Interviewer: What chemical problem does this site pose?

Designer: The target, a transcription elongation factor from an unclassified Candidatus Bathyarchaeota, presents a helix and nearby loops where greasy and aromatic side chains lie beside acidic ones. A binder has to cover the former while giving the latter polar partners. All structures and binding outcomes here are computed rather than measured.

Interviewer: The target sequence is: MGRKRQKVVKIIKKKLPDQYLCPNCGMNTVGIVLHPNEGLARIICSNCSLKQQFPVPENTGPVDAYCIFVDKYYGAQEPPKQ

The starting minibinder, 66 residues long, is: SSADEEIRRLLREMEIYARLMRMIEEELRKNGGRDEELKAALMRVRRKYDALRERLEEIIRRKENQ

This is the structural model for those sequences.
Amino acid sequence: MGRKRQKVVKIIKKKLPDQYLCPNCGMNTVGIVLHPNEGLARIICSNCSLKQQFPVPENTGPVDAYCIFVDKYYGAQEPPKQ
Amino acid sequence: SSADEEIRRLLREMEIYARLMRMIEEELRKNGGRDEELKAALMRVRRKYDALRERLEEIIRRKENQ
């Protein structure tokens, strides 16, 4: 048990995969782009070309932005997204 | 029926959040569970999932009473 080892260098960059499940086409092709300078999140499905853009709070991560997108998708029902 | 359609939509949305939770859990496993921001995100996704499940259970109860 190496409890007192100095673990100073293992700073692992935590990054989720760039591809999320698309609720429109069912493929794992949704990408999320955050623009913190503008407070925006952009959602793009590379398979069915679904696109959305919406404001997000300053500390919003990719997971939270994806959840906002999913809420908007099902809240808007079947109409096309913008 | 409209209840059946809502059940299908809830199941689809629940599946999306379940897959998202699995992705987050895998990422947390890679970093030994030390990403506080990611842990908080996992909890938020779980709350969304649980809310959908409660809604689904309510709809099923109403359908059984018809």

How does mutating the binder's Leu20 to Met fare against this starting design?

Designer: Far worse, by prediction. Leu20, on the binder's first helix, nestles against target Tyr20, Val63 and Tyr66. With methionine no reliable complex emerges, perhaps because a flexible, unbranched chain fits that patch poorly.

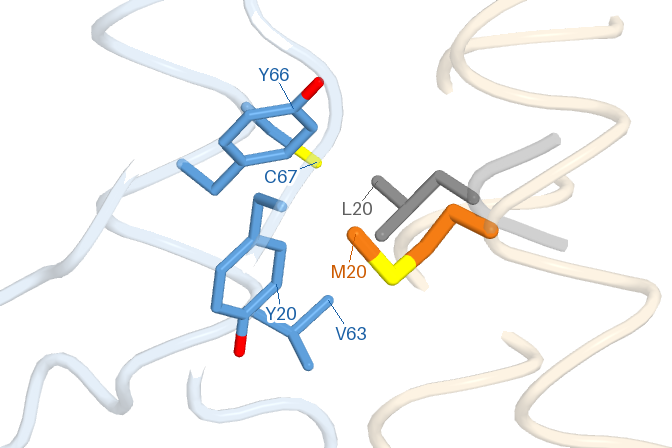
Leu20 to Met, with the old side chain gray, the new one orange, and target Tyr20, Val63 and Tyr66 blue. The close-ups each come from a single predicted structure, whose polar contacts are dashed; the text follows the consensus of the predictions, so the two can differ.

Interviewer: Does Ile16 to Arg with Glu27 to Ile cost any binding?

Designer: Yes, the predicted loss is large. Ile16 lies against target Pro23, Tyr66, Val70 and Tyr74, and Glu27 against target Leu16. The variant cannot be placed with confidence. A charge in that hydrophobic cluster is a plausible cause, though either mutation could contribute.

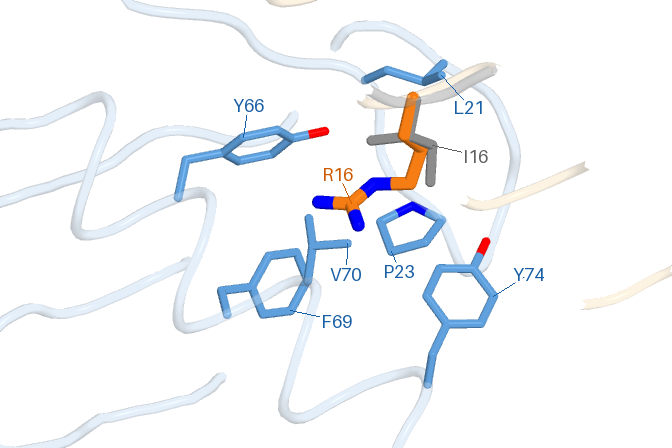
Ile16 to Arg, overlaid on the earlier pose, with target Pro23, Tyr66, Val70 and Tyr74.

Interviewer: How would you rate Glu13 to His?

Designer: Highly beneficial, the prediction says, and it becomes the working design. Glu13 touches target Tyr74 but holds a negative charge near target Asp71. Histidine rests against both and hydrogen-bonds to Asp71. Replacing repulsion with attraction apparently outweighs a lost hydrogen bond between binder Arg19 and target Asn28.

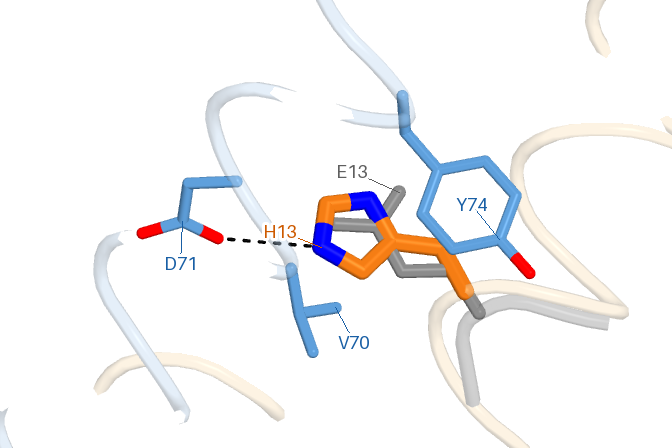
Glu13 to His beside target Asp71 and Tyr74.

Interviewer: Is binding lower or higher after Arg12 to Glu and Asp35 to Asn?

Designer: Neither; modelled binding is essentially the same, so the working design stays. Position 12 leans on target Tyr74 with either charge, and Asn35, in the binder's loop, only grazes target Lys14.

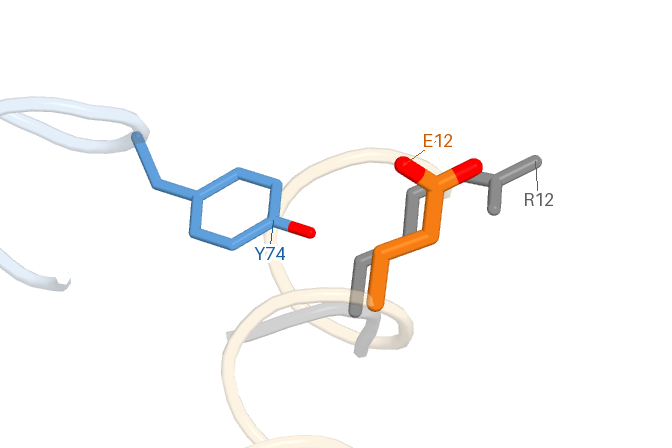
Arg12 to Glu beside target Tyr74.

Interviewer: Would adopting Arg12 to Phe with His13 to Arg improve things?

Designer: No, it is a large predicted setback. Both positions still touch target Tyr74, and Arg13 replaces histidine's hydrogen bond and packing at target Asp71 with a salt bridge. Histidine's fit may matter more than charge, but Phe12 could share the blame.

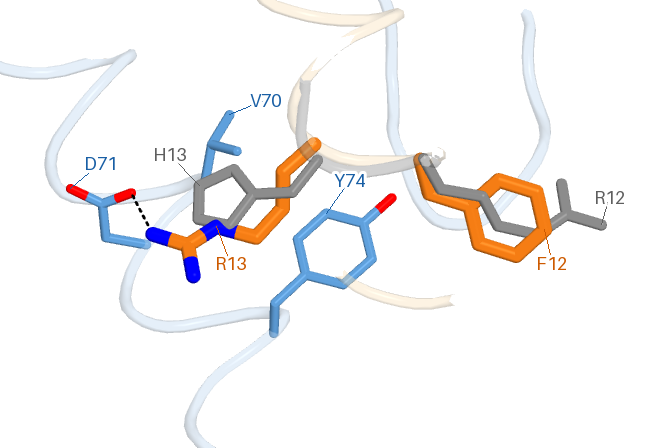
His13 to Arg and Arg12 to Phe near target Asp71 and Tyr74.

Interviewer: How does Lys48 to Arg fare?

Designer: About equally in the prediction, so it is not kept. From the second helix, either side chain touches target Cys67 and pairs with target Asp71, suggesting that either positive group serves.

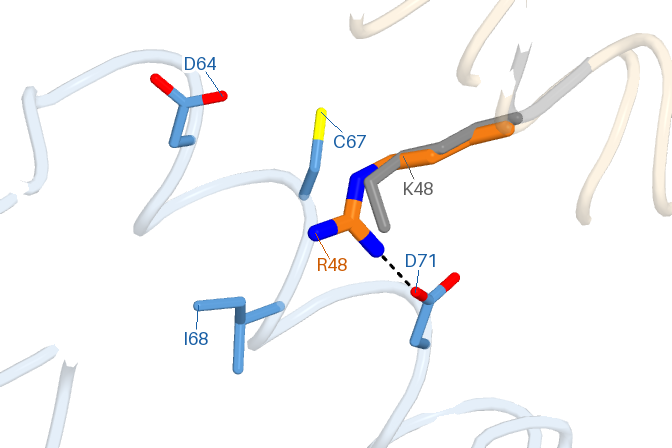
Lys48 to Arg near target Cys67 and Asp71, with the old binder overlaid on the new pose.

Interviewer: Do Glu5 to Asp and Tyr17 to His cost anything?

Designer: Yes, much of the predicted binding. Position 5 has no steady contact either way. Tyr17, however, covers target Cys67 and Val70 and hydrogen-bonds to Asp71 and the Cys67 backbone. Histidine hardly reaches them, probably being too short, and binder Met23, Ile24 and Lys48 also lose contacts.

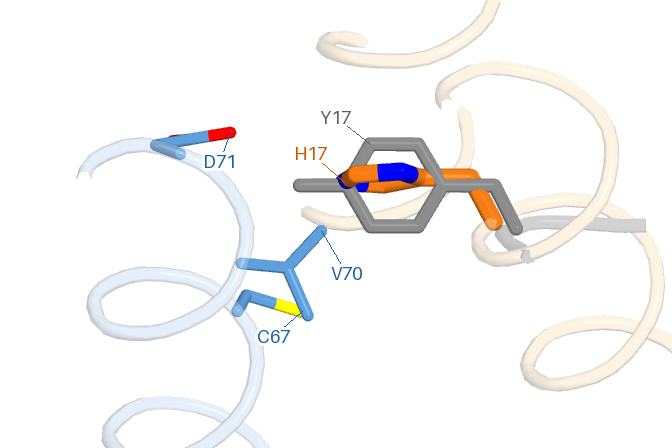
Tyr17 to His facing target Cys67, Val70 and Asp71.

Interviewer: How do you rate Glu5 to Pro, Leu20 to Phe and Ala41 to Ile together?

Designer: Most likely harmful to predicted binding. Pro5 stays off the target, Ile41 keeps alanine's contact with target Val63, and Phe20 adds Val63 to its two tyrosine partners. Yet binder Ile16 loses target Tyr66, and binder Ile24 loses Val63. The added bulk may push these neighbours away.

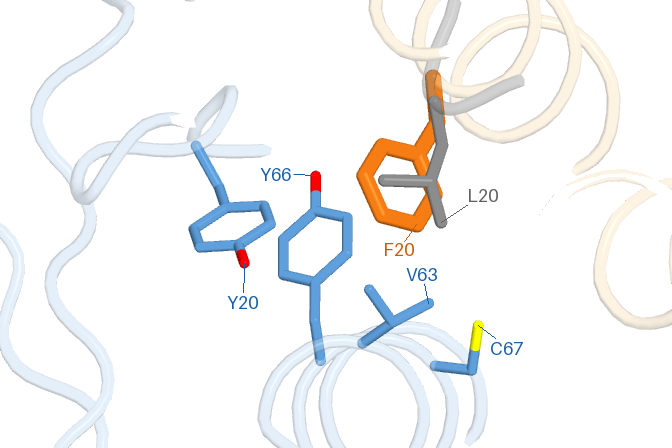
Leu20 to Phe among target Tyr20, Val63 and Tyr66.

Interviewer: Is binding lower or higher with Tyr17 to Asn, Arg19 to Pro and Leu38 to Val?

Designer: Far lower, as computed, with no dependable binding arrangement. Beforehand, Tyr17 hydrogen-bonds to the target helix, Arg19 brushes target Leu21, and Leu38 meets target Leu16. Shorter side chains may fail to reach, and proline may distort the first helix; these effects cannot be separated.

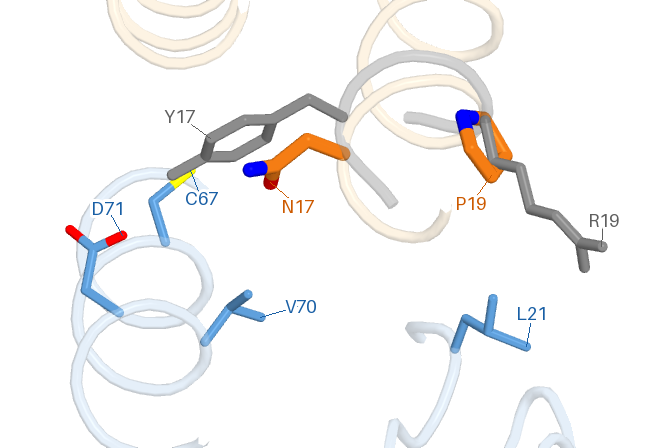
Tyr17 to Asn and Arg19 to Pro with target Leu21, Cys67, Val70 and Asp71.

Interviewer: Would switching to Leu20 to Val with Asp35 to Glu be an improvement?

Designer: No, a setback is predicted. Position 35 still lacks a steady partner. Val20 keeps target Tyr66 but loses target Tyr20, the binder shifts, and its Ala41 leaves target Val63. Valine seems to lack leucine's reach.

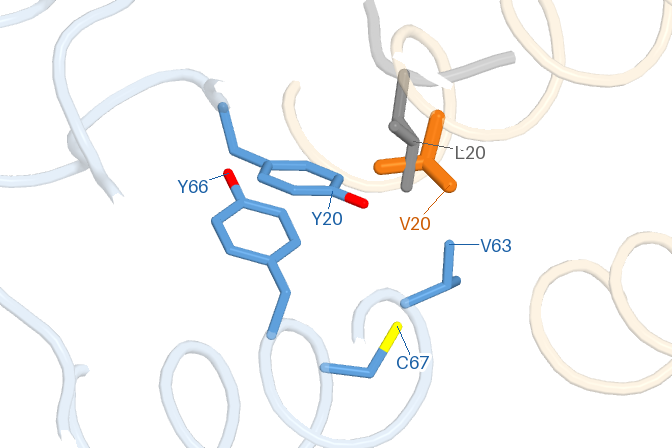
Leu20 to Val among target Tyr20, Val63 and Tyr66.

Interviewer: How does the variant with Arg12 to Lys, Glu27 to Gln and Ala41 to Arg fare?

Designer: It is predicted to fare far worse. Lys12 retains target Tyr74, but Gln27 only skims target Leu16. Arg41 trades target Val63 for a salt bridge with target Asp64, and binder Ile24 loses Val63 too. The new charge pair apparently cannot repay the lost packing.

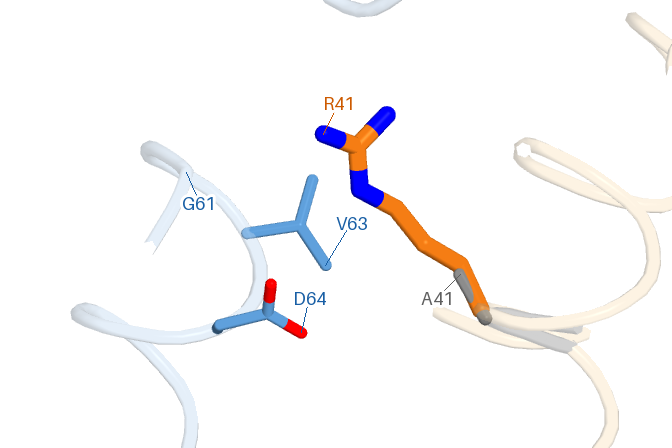
Ala41 to Arg near target Val63 and Asp64, with the old binder overlaid on the new pose.

Interviewer: Is there a cost to combining His13 to Leu, Ile16 to Tyr and Tyr17 to Glu?

Designer: Yes, a heavy predicted loss, and no convincing complex. His13 and Tyr17 both hydrogen-bond to target Asp71; leucine's side chain cannot, and glutamate could repel it. Tyrosine may also crowd the hydrophobic patch that Ile16 occupies.

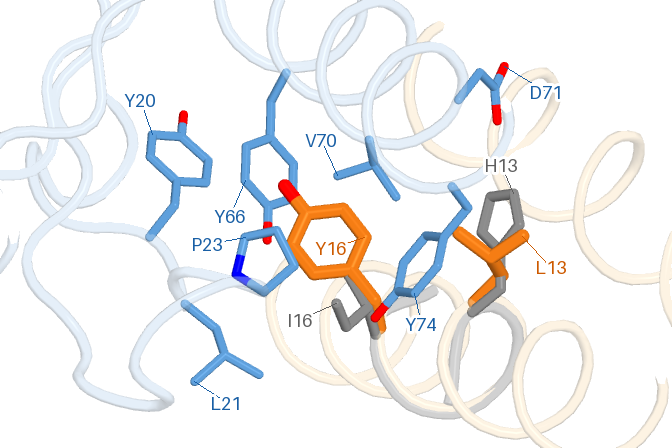
Ile16 to Tyr and His13 to Leu, overlaid on the earlier pose, with target Tyr66, Val70, Asp71 and Tyr74.

Interviewer: What is your rating of Leu20 to Ile alone?

Designer: Harmful, going by the prediction. Isoleucine holds target Tyr66 but loses target Tyr20, while binder Ile24 and Ala41 both part from target Val63. Since the two side chains are isomers, the location of the branch probably matters.

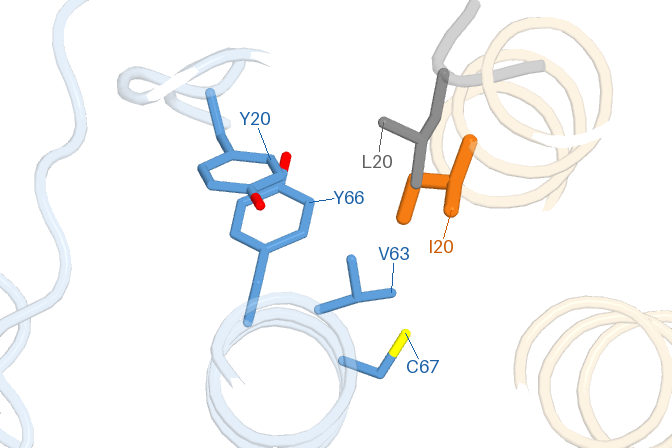
Leu20 to Ile among target Tyr20, Val63 and Tyr66.

Interviewer: Is binding lower or higher after Ile16 to Val with Lys48 to Arg?

Designer: Higher, as modelled, and both enter the working design. Val16 gives up target Leu21 and Pro23 but keeps Tyr66, Val70 and Tyr74. Arg48 preserves lysine's contacts. Because Arg48 alone is neutral, the gain points to valine, at least in this pairing, though the contacts do not explain it.

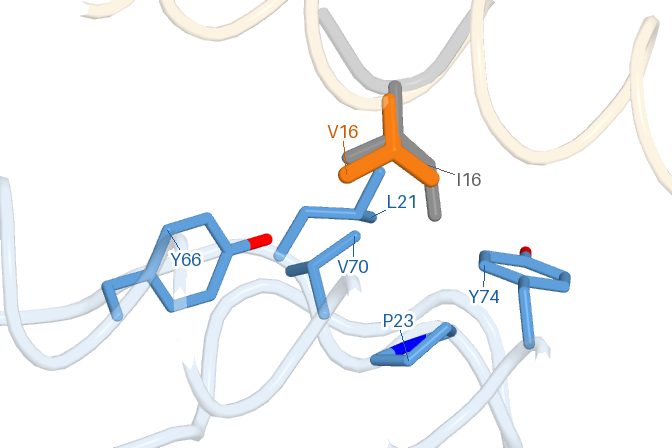
Ile16 to Val with target Leu21, Pro23, Tyr66, Val70 and Tyr74.

Interviewer: Would taking on Arg9 to Phe, Val16 to Gly and Glu37 to Ile improve the binder?

Designer: No, the computed setback is large. Position 9 still touches target Tyr74, but Gly16 only glances off target Leu21 and Tyr66, and Ile37 forfeits a salt bridge with target Lys14. The binder shifts, and its His13 and Arg44 lose packing. An emptied hydrophobic patch and the missing charge pair may both contribute.

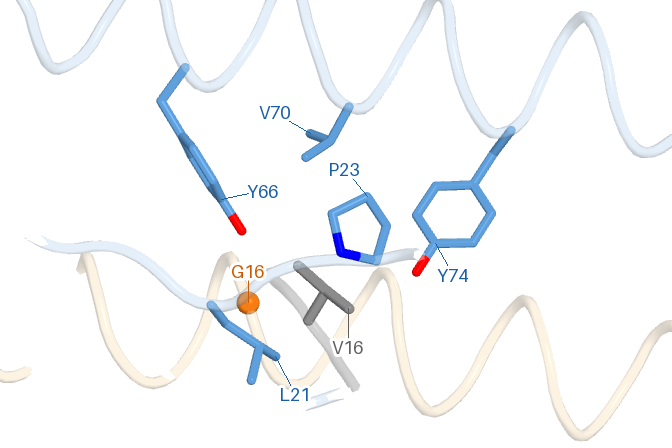
Val16 to Gly with target Leu21, Tyr66, Val70 and Tyr74.

Interviewer: How do Glu15 to Ser, Asn31 to Ala and Ala41 to Leu fare?

Designer: Better in the prediction, and all three join the working design. Positions 15 and 31 make no steady contact before or after. Leu41 offers target Val63 a larger greasy side chain, while binder Leu20 gains Val63 and binder Met23 gains target Tyr20. Tighter packing is a plausible reason, but no single mutation can claim it.

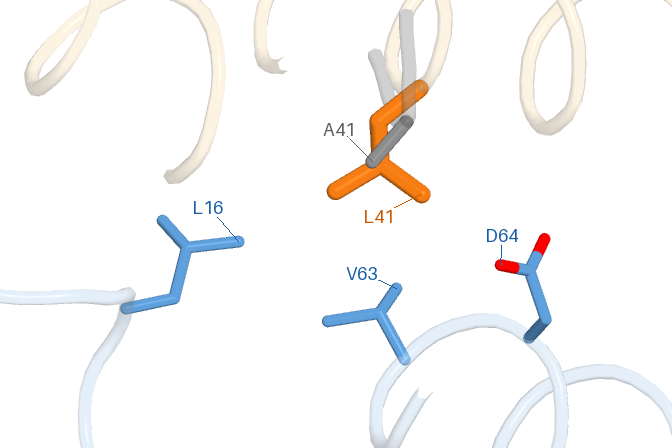
Ala41 to Leu near target Leu16, Val63 and Asp64.

Interviewer: Does Arg12 to Ala cost anything?

Designer: No, predicted binding holds about level, and the working design keeps arginine. Even alanine touches target Tyr74, so the long charged chain seems dispensable.

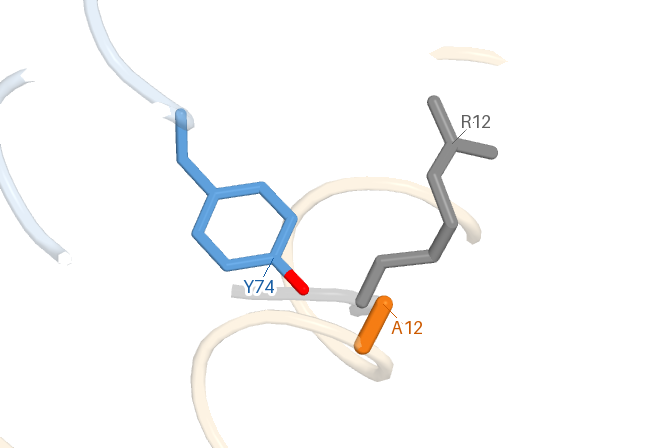
Arg12 to Ala beside target Tyr74.

Interviewer: How would you rate Arg48 to Ile?

Designer: Very harmful, according to the prediction. Arginine touches target Cys67 and forms a salt bridge with target Asp71; with isoleucine, the binder finds no trustworthy placement. As lysine also serves, a long, positive side chain appears to be the requirement.

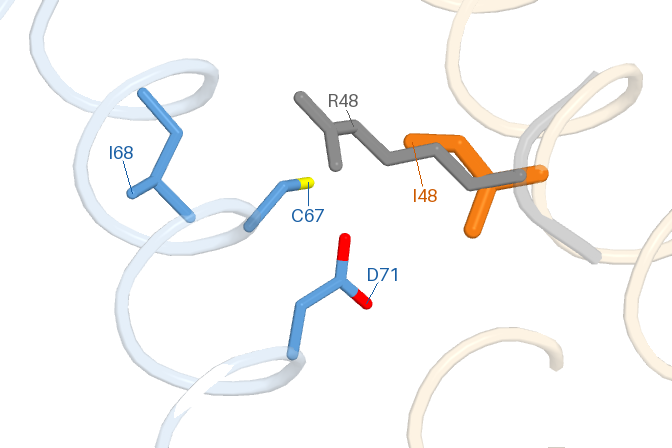
Arg48 to Ile, overlaid on the earlier pose, near target Cys67 and Asp71.

Interviewer: Which design comes out best overall?

Designer: The one carrying Glu13 to His, Glu15 to Ser, Ile16 to Val, Asn31 to Ala, Ala41 to Leu and Lys48 to Arg. It is predicted to bind far better than the start, with a confidently modelled interface.

Its sequence is: SSADEEIRRLLRHMSVYARLMRMIEEELRKAGGRDEELKALLMRVRRRYDALRERLEEIIRRKENQ

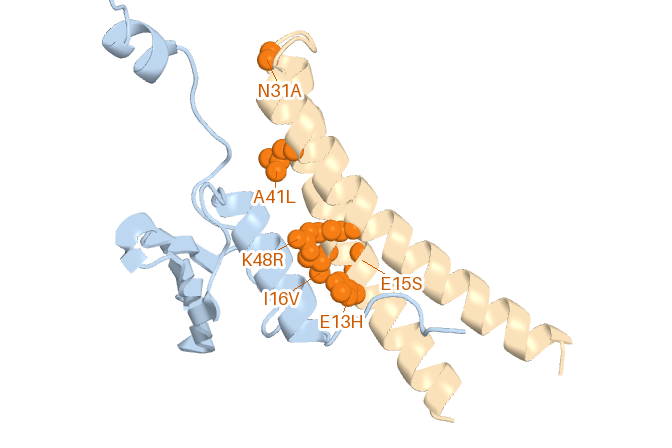
The final complex, with the target pale blue, the binder pale orange, and side chains that differ from the start as orange spheres.

Interviewer: What does this target want from a binder?

Designer: The predictions favor surrounding target Asp71 with partners: hydrogen bonds from binder His13 and Tyr17, and lysine or arginine at 48. For the hydrophobic surface, they favor a compact valine at 16 against target Tyr66, Val70 and Tyr74, and leucine at 20, ahead of methionine, phenylalanine, valine and isoleucine. Binder Leu41 on target Val63 and binder Arg44 paired with target Asp64 complete that core, while position 12 tolerates alanine or glutamate.

They disfavor an acid near target Asp71 and losing the positive charge at 48. Judging less certainly from combined mutations, they also disfavor shortening binder Tyr17, placing arginine, tyrosine or glycine at 16, and trading the packing on target Val63 for a salt bridge.